Target, a carbohydrate sulfotransferase from Bdelloidea: MFVRHPFERLASAYKERIATLEKDRIQPEPYYDDIRKFICQRYTHPNWVRSLLKKVHPCENFIPPFKHFVEFILTNTETSFGIARMDGHWQPYTVVCQVCKFKYNFIGKYETFNHDFNSLLKRLNVSDWNNEKRRGASGHNTWDYQQLFSSLPDNLICRLKRLYNDDFQLFNYRIEDYVNRTTLTC

Starting design, a 67-residue minibinder: MEILAVSPEDDELKIKVKSDDEEEVREFIEKNKKNLREDLDENETARFKLFPDEGDNTYLIIIKVED

Backbone model:
Amino acid sequence: MFVRHPFERLASAYKERIATLEKDRIQPEPYYDDIRKFICQRYTHPNWVRSLLKKVHPCENFIPPFKHFVEFILTNTETSFGIARMDGHWQPYTVVCQVCKFKYNFIGKYETFNHDFNSLLKRLNVSDWNNEKRRGASGHNTWDYQQLFSSLPDNLICRLKRLYNDDFQLFNYRIEDYVNRTTLTC
Amino acid sequence: MEILAVSPEDDELKIKVKSDDEEEVREFIEKNKKNLREDLDENETARFKLFPDEGDNTYLIIIKVED
């Protein structure tokens, strides 16, 4: 199986599904418009923004900031039931695949795709396979995603770290790949 | 005039609009200045900035409230 950094996955899901209005998507999904409106109504602050939105355009074409989206997804993560009901695009991998730890003989990473794919071919005894046609993993610019997390206060970063803790541990990812905070205390 | 997107960021509110007439956008700004004034405390000041945006006939309005 191939995995990616939990924060990269979260940022990608935000940019593609929340920060892109349905009218601008190739395949619109009304479900995400409902999420944007819910975040607008539930997490809108300061008060002058809320008042103005009521008069101008009540939560239509609203793009939540990343901070409010993170607050939204964290609201029900105090229980395993709440975590199990998360949208699959930002739900932890280890919740989706409860048996990942001892059913997989190989775990590749998108960050090192060419190396890990060649290692997989070797494990499968594909020594007579012509691997000159290699495929690299397509990824977004990591710098863009790192900027999203720079907008978050430390308490939200710590809660995200806790939510994805098993993913970080099992797949040997580091929060420092996306968060550079010298005084982060969780 | 069409409101394309509304997004708060930190202490600002960004509104993207499309209009064939820039004066229509400026009238929208003046109306919202009046509306916002009614909701602000006496020591608060609203600042509105208007910029052309990347699309044809598109504008970016940035609103910030300061003490």

The site centered on a helical stretch of the target, bearing Trp48, Leu52 and Val56, and the loop after it. The binder's first strand paired with that loop through backbone hydrogen bonds to target Asn61 and Ile63, while its helix and other strands packed against the helical stretch. All structures and binding effects here, however plausible, are predictions and were not measured.

## Mutant 1

P8H/D11N/L36V was computed to be favorable and became the incumbent. In the first strand, Pro8 had rested on target Phe62 and Pro65; His8 kept Phe62, reached Pro46 and Val49, and hydrogen-bonded to His45. Loop residue Asp11 had only grazed target Trp48, whereas Asn11 hydrogen-bonded to it. Val36 packed on Trp48 as Leu36 had. The new contacts may have outweighed the loss of binder Asp39's salt bridge to target Lys55.

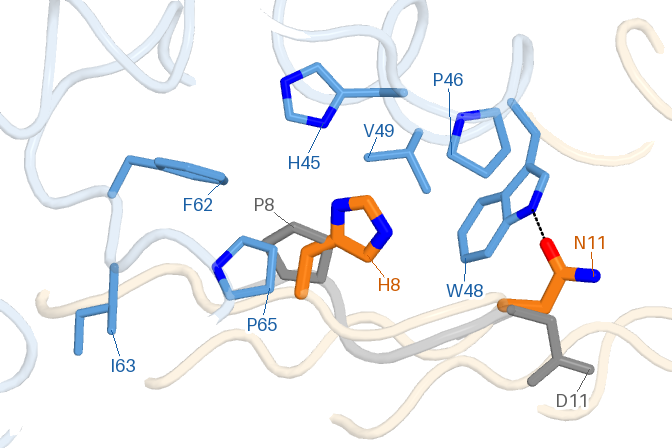
P8H and D11N near target His45, Trp48 and Phe62, with old side chains in gray, new ones in orange and target residues in blue. The close-ups each come from a single predicted structure, whose polar contacts are dashed; a bond that most other predictions lack is treated as absent in the text.

## Mutant 2

L4E/F28W/L40P was computed to be strongly unfavorable, and no reliable binding mode emerged. Binder Leu4 had made a backbone hydrogen bond to target Lys23, helix residue Phe28 had covered Val56, and loop residue Leu40 had touched Trp48. A bulkier ring at 28 or a backbone-restricting proline at 40 could have disturbed that packing.

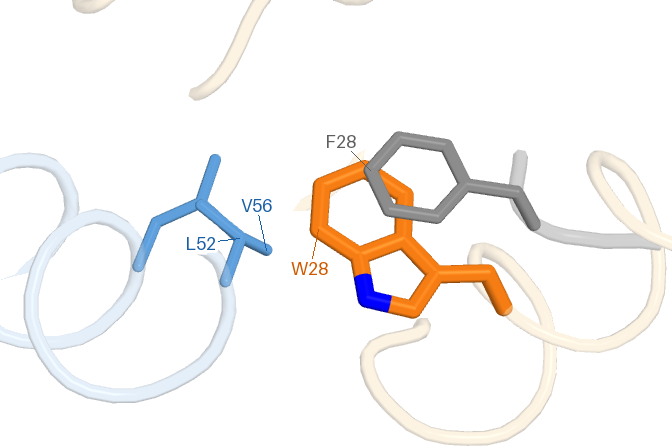
F28W laid onto the incumbent's pose, beside target Leu52 and Val56.

## Mutant 3

For L4Y/A5H/N11I, the computed effect was very unfavorable, with no dependable pose. Isoleucine could not supply the side-chain hydrogen bond that Asn11 had made to target Trp48. Binder Ala5 had lightly brushed target Leu21, Asn61 and Ile63, so histidine there, next to a new tyrosine, may have crowded the strand pairing.

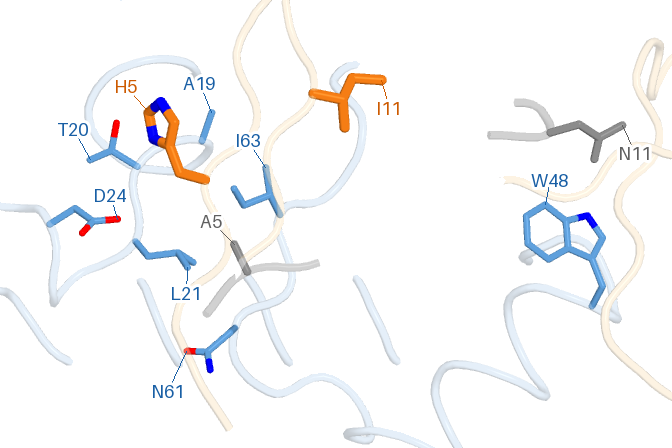
N11I and A5H laid onto the incumbent's pose, near target Trp48, Leu21, Asn61 and Ile63.

## Mutant 4

I3L/L4I/A5I was computed to be highly unfavorable, leaving the binder's placement uncertain. Binder Ile3 had packed on target Val56 and His57 and made a backbone hydrogen bond to Asn61. All the replacements were aliphatic, which suggests that shape mattered in this strand as well as hydrophobicity.

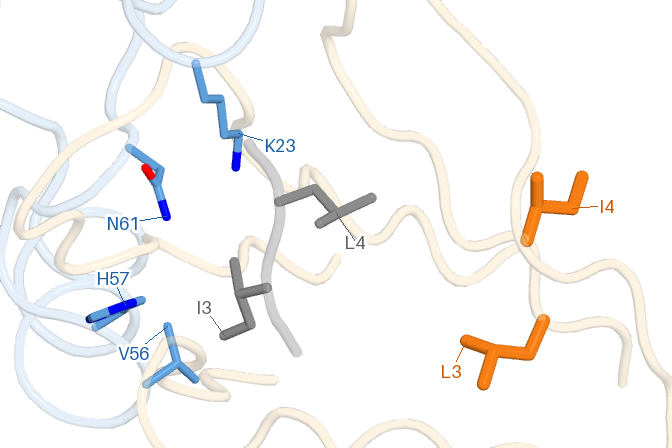
I3L and L4I laid onto the incumbent's pose, with target Lys23, Val56, His57 and Asn61.

## Mutant 5

A5S/N32L/E38I came out as strongly unfavorable in the computation, without a credible complex. In the binder's helix, Asn32 had packed on target Leu52 and Glu38 had skimmed Lys55. Leucine would seem a natural partner for Leu52, and the other changes replaced marginal contacts, so the old contacts offered no clear explanation.

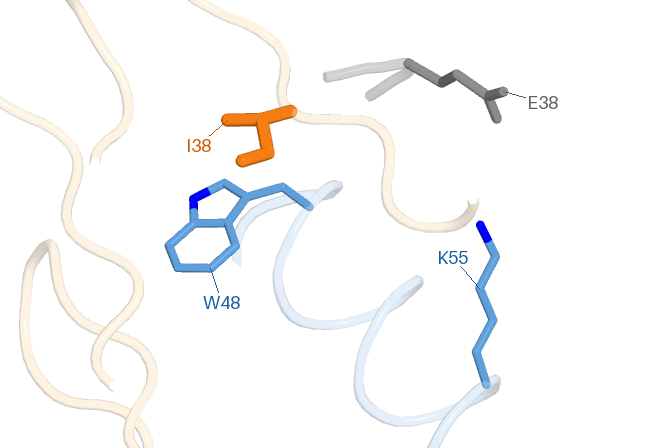
E38I laid onto the incumbent's pose, near target Trp48 and Lys55.

## Mutant 6

L13Y/I63F/V65W was computed to be very unfavorable and yielded no trustworthy pose. Binder Leu13 in the second strand and binder Ile63 and Val65 in the fourth had all packed on target Trp48, with Leu13 also touching Leu52. Aromatic rings at all these positions probably left too little room for the target's indole.

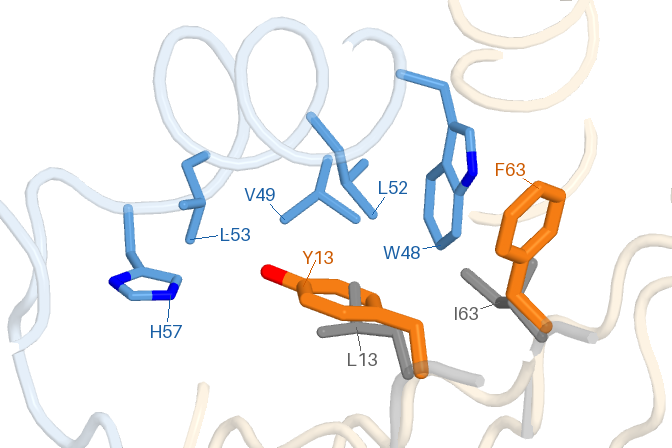
L13Y and I63F, with target Trp48, Val49, Leu52 and Leu53.

## Mutant 7

E12Q/I15V was computed to be unfavorable. Both positions lay in the binder's second strand: Gln12 grazed target Trp48 as Glu12 had, and neither residue at 15 made steady target contact. Binder Ile3 and His8 lost packing on target His57 and His45, respectively, so the effect may have been indirect.

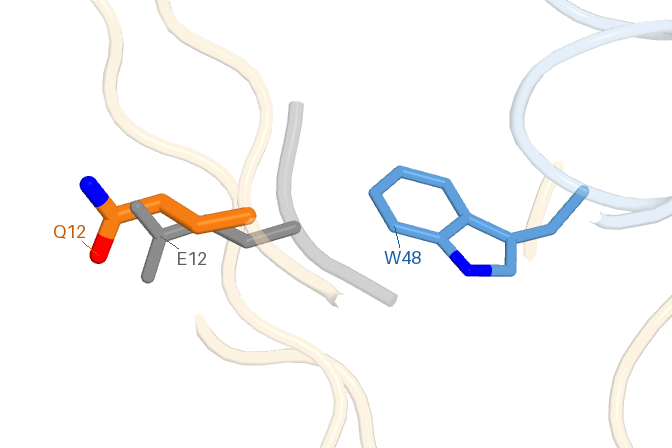
E12Q beside target Trp48.

## Mutant 8

The computed outcome of E12P/F28N was strongly unfavorable, and the pose was unresolved. Asparagine removed the broad nonpolar face that binder Phe28 had presented to target Val56. Proline at 12, lacking a backbone NH, may also have disrupted the binder's second strand.

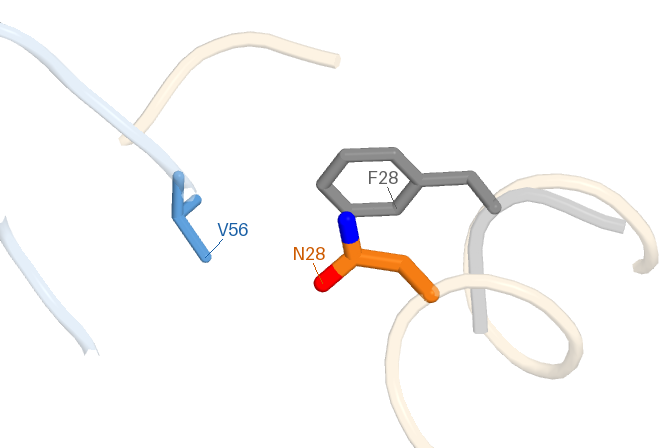
F28N beside target Val56.

## Mutant 9

A5S/E9N/N32F was computed to be highly unfavorable, with no convincing binding mode. Binder Glu9 had made only glancing contact with target Ser151. Phenylalanine may have been too large for Asn32's place against target Leu52, although A5S, shared with mutant 5, could also have been responsible.

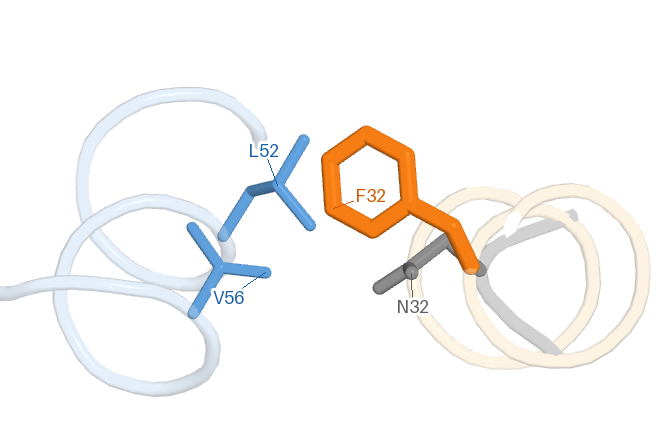
N32F laid onto the incumbent's pose, near target Leu52 and Val56.

## Mutant 10

With I3T/S7A/E9L, the first strand took changes computed to be very unfavorable, and the binder could not be placed reliably. Threonine offered less nonpolar surface than Ile3 had set against target Val56 and His57. Alanine also trimmed Ser7, which had touched target Ile63, and leucine removed the charge at 9.

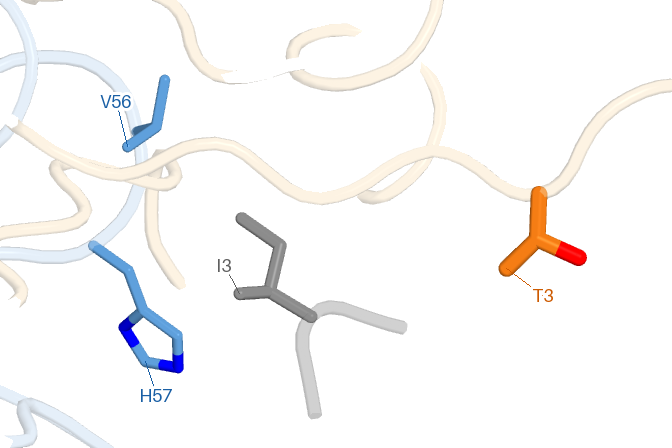
I3T laid onto the incumbent's pose, beside target Val56 and His57.

## Mutant 11

V6L/N32V/D39N was computed to be favorable and replaced the incumbent. Leu6 kept Val6's backbone pairing with target Asn61 and Ile63 and its packing on Phe62, while the longer side chain also reached His57. Val32 gave target Leu52 a compact nonpolar partner in place of an amide. Asn39 retained Asp39's contact with target Trp48 and hydrogen bond to Ser51, and added packing on Ser51.

Elsewhere, binder Asn35 gained hydrogen bonds to target Ser51 and the Leu52 backbone, and Glu9 packed on Pro65. Closer packing plausibly compensated for His8 and Asn11 losing their hydrogen bonds to target His45 and Trp48.

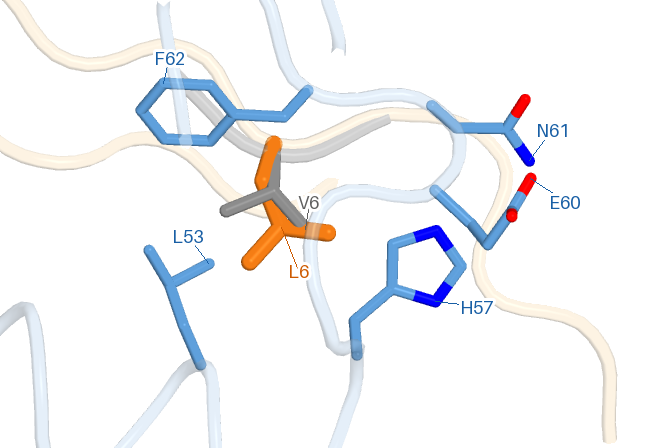
V6L among target Leu53, His57, Asn61 and Phe62.

## Mutant 12

L4E/S7M/E9L was computed to be strongly unfavorable, giving no reliable complex. Binder Glu9 had by then packed on target Pro65 and hydrogen-bonded to the Phe66 backbone, a bond leucine's side chain could not make. L4E and E9L had each appeared in an earlier unfavorable mutant, but neither they nor the methionine replacing Ser7 at target Ile63 were tested alone.

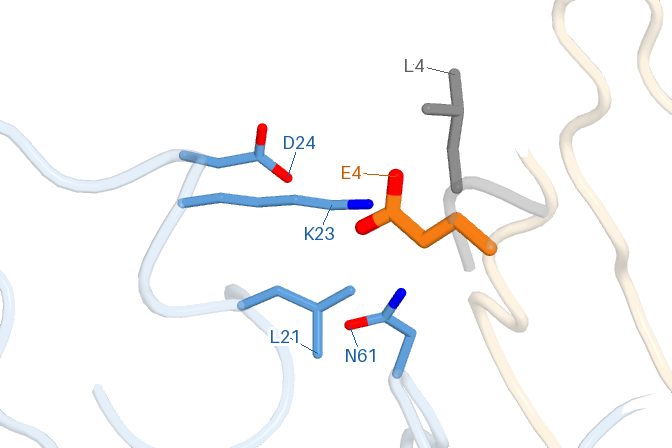
L4E laid onto the incumbent's pose, near target Leu21, Lys23 and Asp24.

## Mutant 13

The computation found S7I/K31I favorable, and it became the incumbent. Ile7 packed on target Ile63 as Ser7 had, but with a nonpolar, β-branched side chain well suited to a strand. In the helix, Lys31 had hardly touched target Val56; Ile31 packed on Lys55, perhaps also relieving repulsion between the lysines. Binder Asn11 regained its hydrogen bond to target Trp48, and His8 bonded to the His45 backbone, exchanging packing on Pro46 for Pro65.

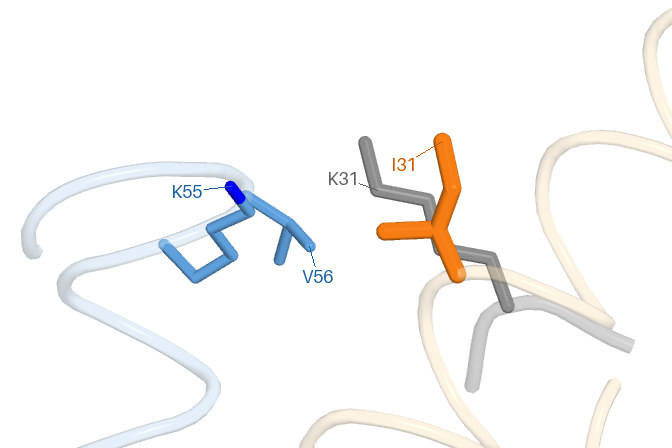
K31I beside target Lys55 and Val56.

## Mutant 14

L6I/N11D/V36L, which restored the starting residues at 11 and 36, was computed to be very unfavorable. Ile6 kept Leu6's strand pairing and contacts with target Leu53, His57 and Phe62, and Leu36 still packed on Trp48. Asp11, however, lost Asn11's hydrogen bond to Trp48, and binder Ile31 slipped off target Lys55. Together with mutant 1, this suggested a preference for Asn11, Val36 or both, though the contacts hardly explained so large a drop.

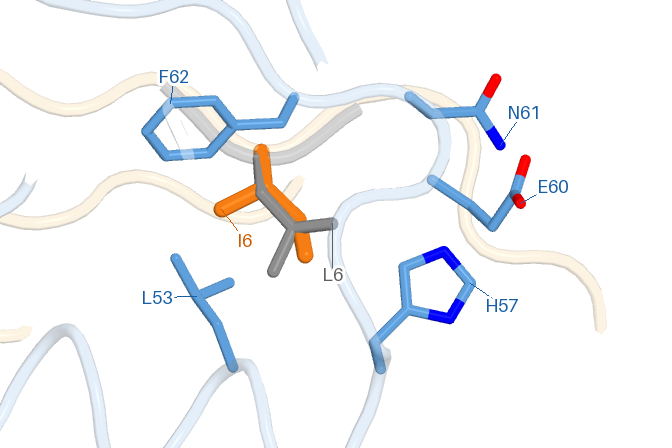
L6I among target Leu53, His57, Asn61 and Phe62.

## Mutant 15

I7R/E12Q was computed to be highly unfavorable. The pose shifted, and neither new residue held a steady target contact, where Ile7 had packed on target Ile63 and Glu12 had brushed Trp48. Binder Leu6 lost target Leu53 and His57, and His8 lost its bond to the His45 backbone. Charged arginine probably suited target Ile63 poorly, although E12Q had also been part of unfavorable mutant 7.

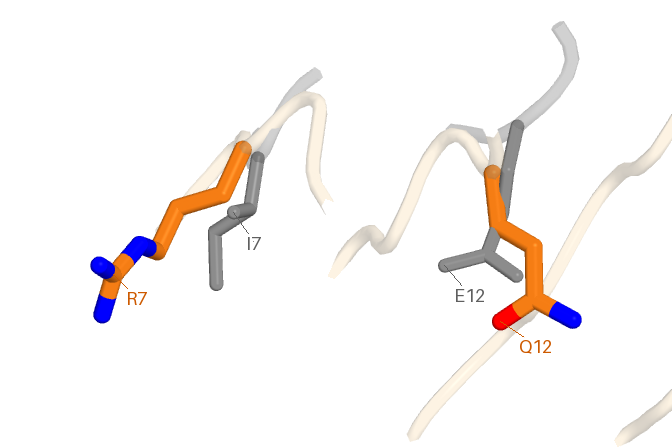
I7R and E12Q, with the old binder laid onto the new pose and no target residue close enough to draw.

## The final design

Mutant 13 was the best overall, carrying V6L/S7I/P8H/D11N/K31I/N32V/L36V/D39N. It was computed to be far more favorable than the starting design, with a confidently predicted interface.

Final sequence: MEILALIHEDNELKIKVKSDDEEEVREFIEIVKKNVRENLDENETARFKLFPDEGDNTYLIIIKVED

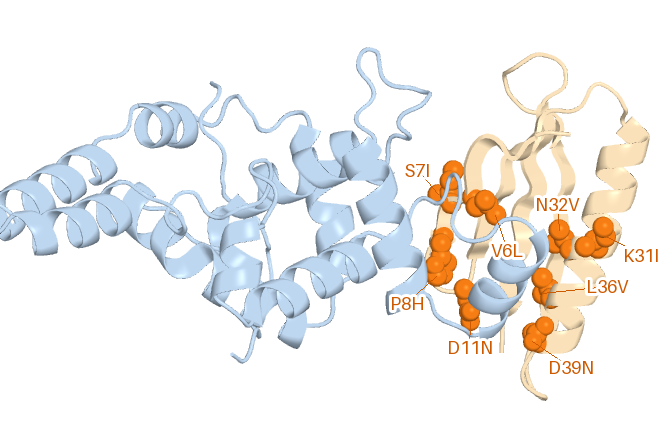
The final complex, with the target in pale blue, the binder in pale orange and side chains that differ from the start as orange spheres.

## What the target wants

The predictions favored a first strand whose backbone paired with target Asn61 and Ile63. Its side chains were Ile3 against target His57, Leu6 against Leu53, His57 and Phe62, nonpolar Ile7 against target Ile63, and His8 packing on Val49, Phe62 and Pro65 while hydrogen-bonding to the His45 backbone.

Around target Trp48, they favored aliphatic side chains at binder positions 13, 36, 40, 63 and 65, with neutral amides at 11 and 39 hydrogen-bonding to target Trp48 and Ser51, respectively. Along the helix, the preferred arrangement placed binder Phe28 on target Val56, Ile31 on Lys55, compact Val32 on Leu52, and Asn35 at the Leu52 backbone.

Because changes always came in groups, these preferences remained inferences. The predictions argued against aromatic crowding around target Trp48, arginine at binder position 7, aspartate at 11, larger residues at 32, and new prolines at 12 or 40. They favored keeping binder Ile3, Leu4, Ala5, Glu9, Glu12 and Phe28, since every mutant that altered any of them was computed to be unfavorable.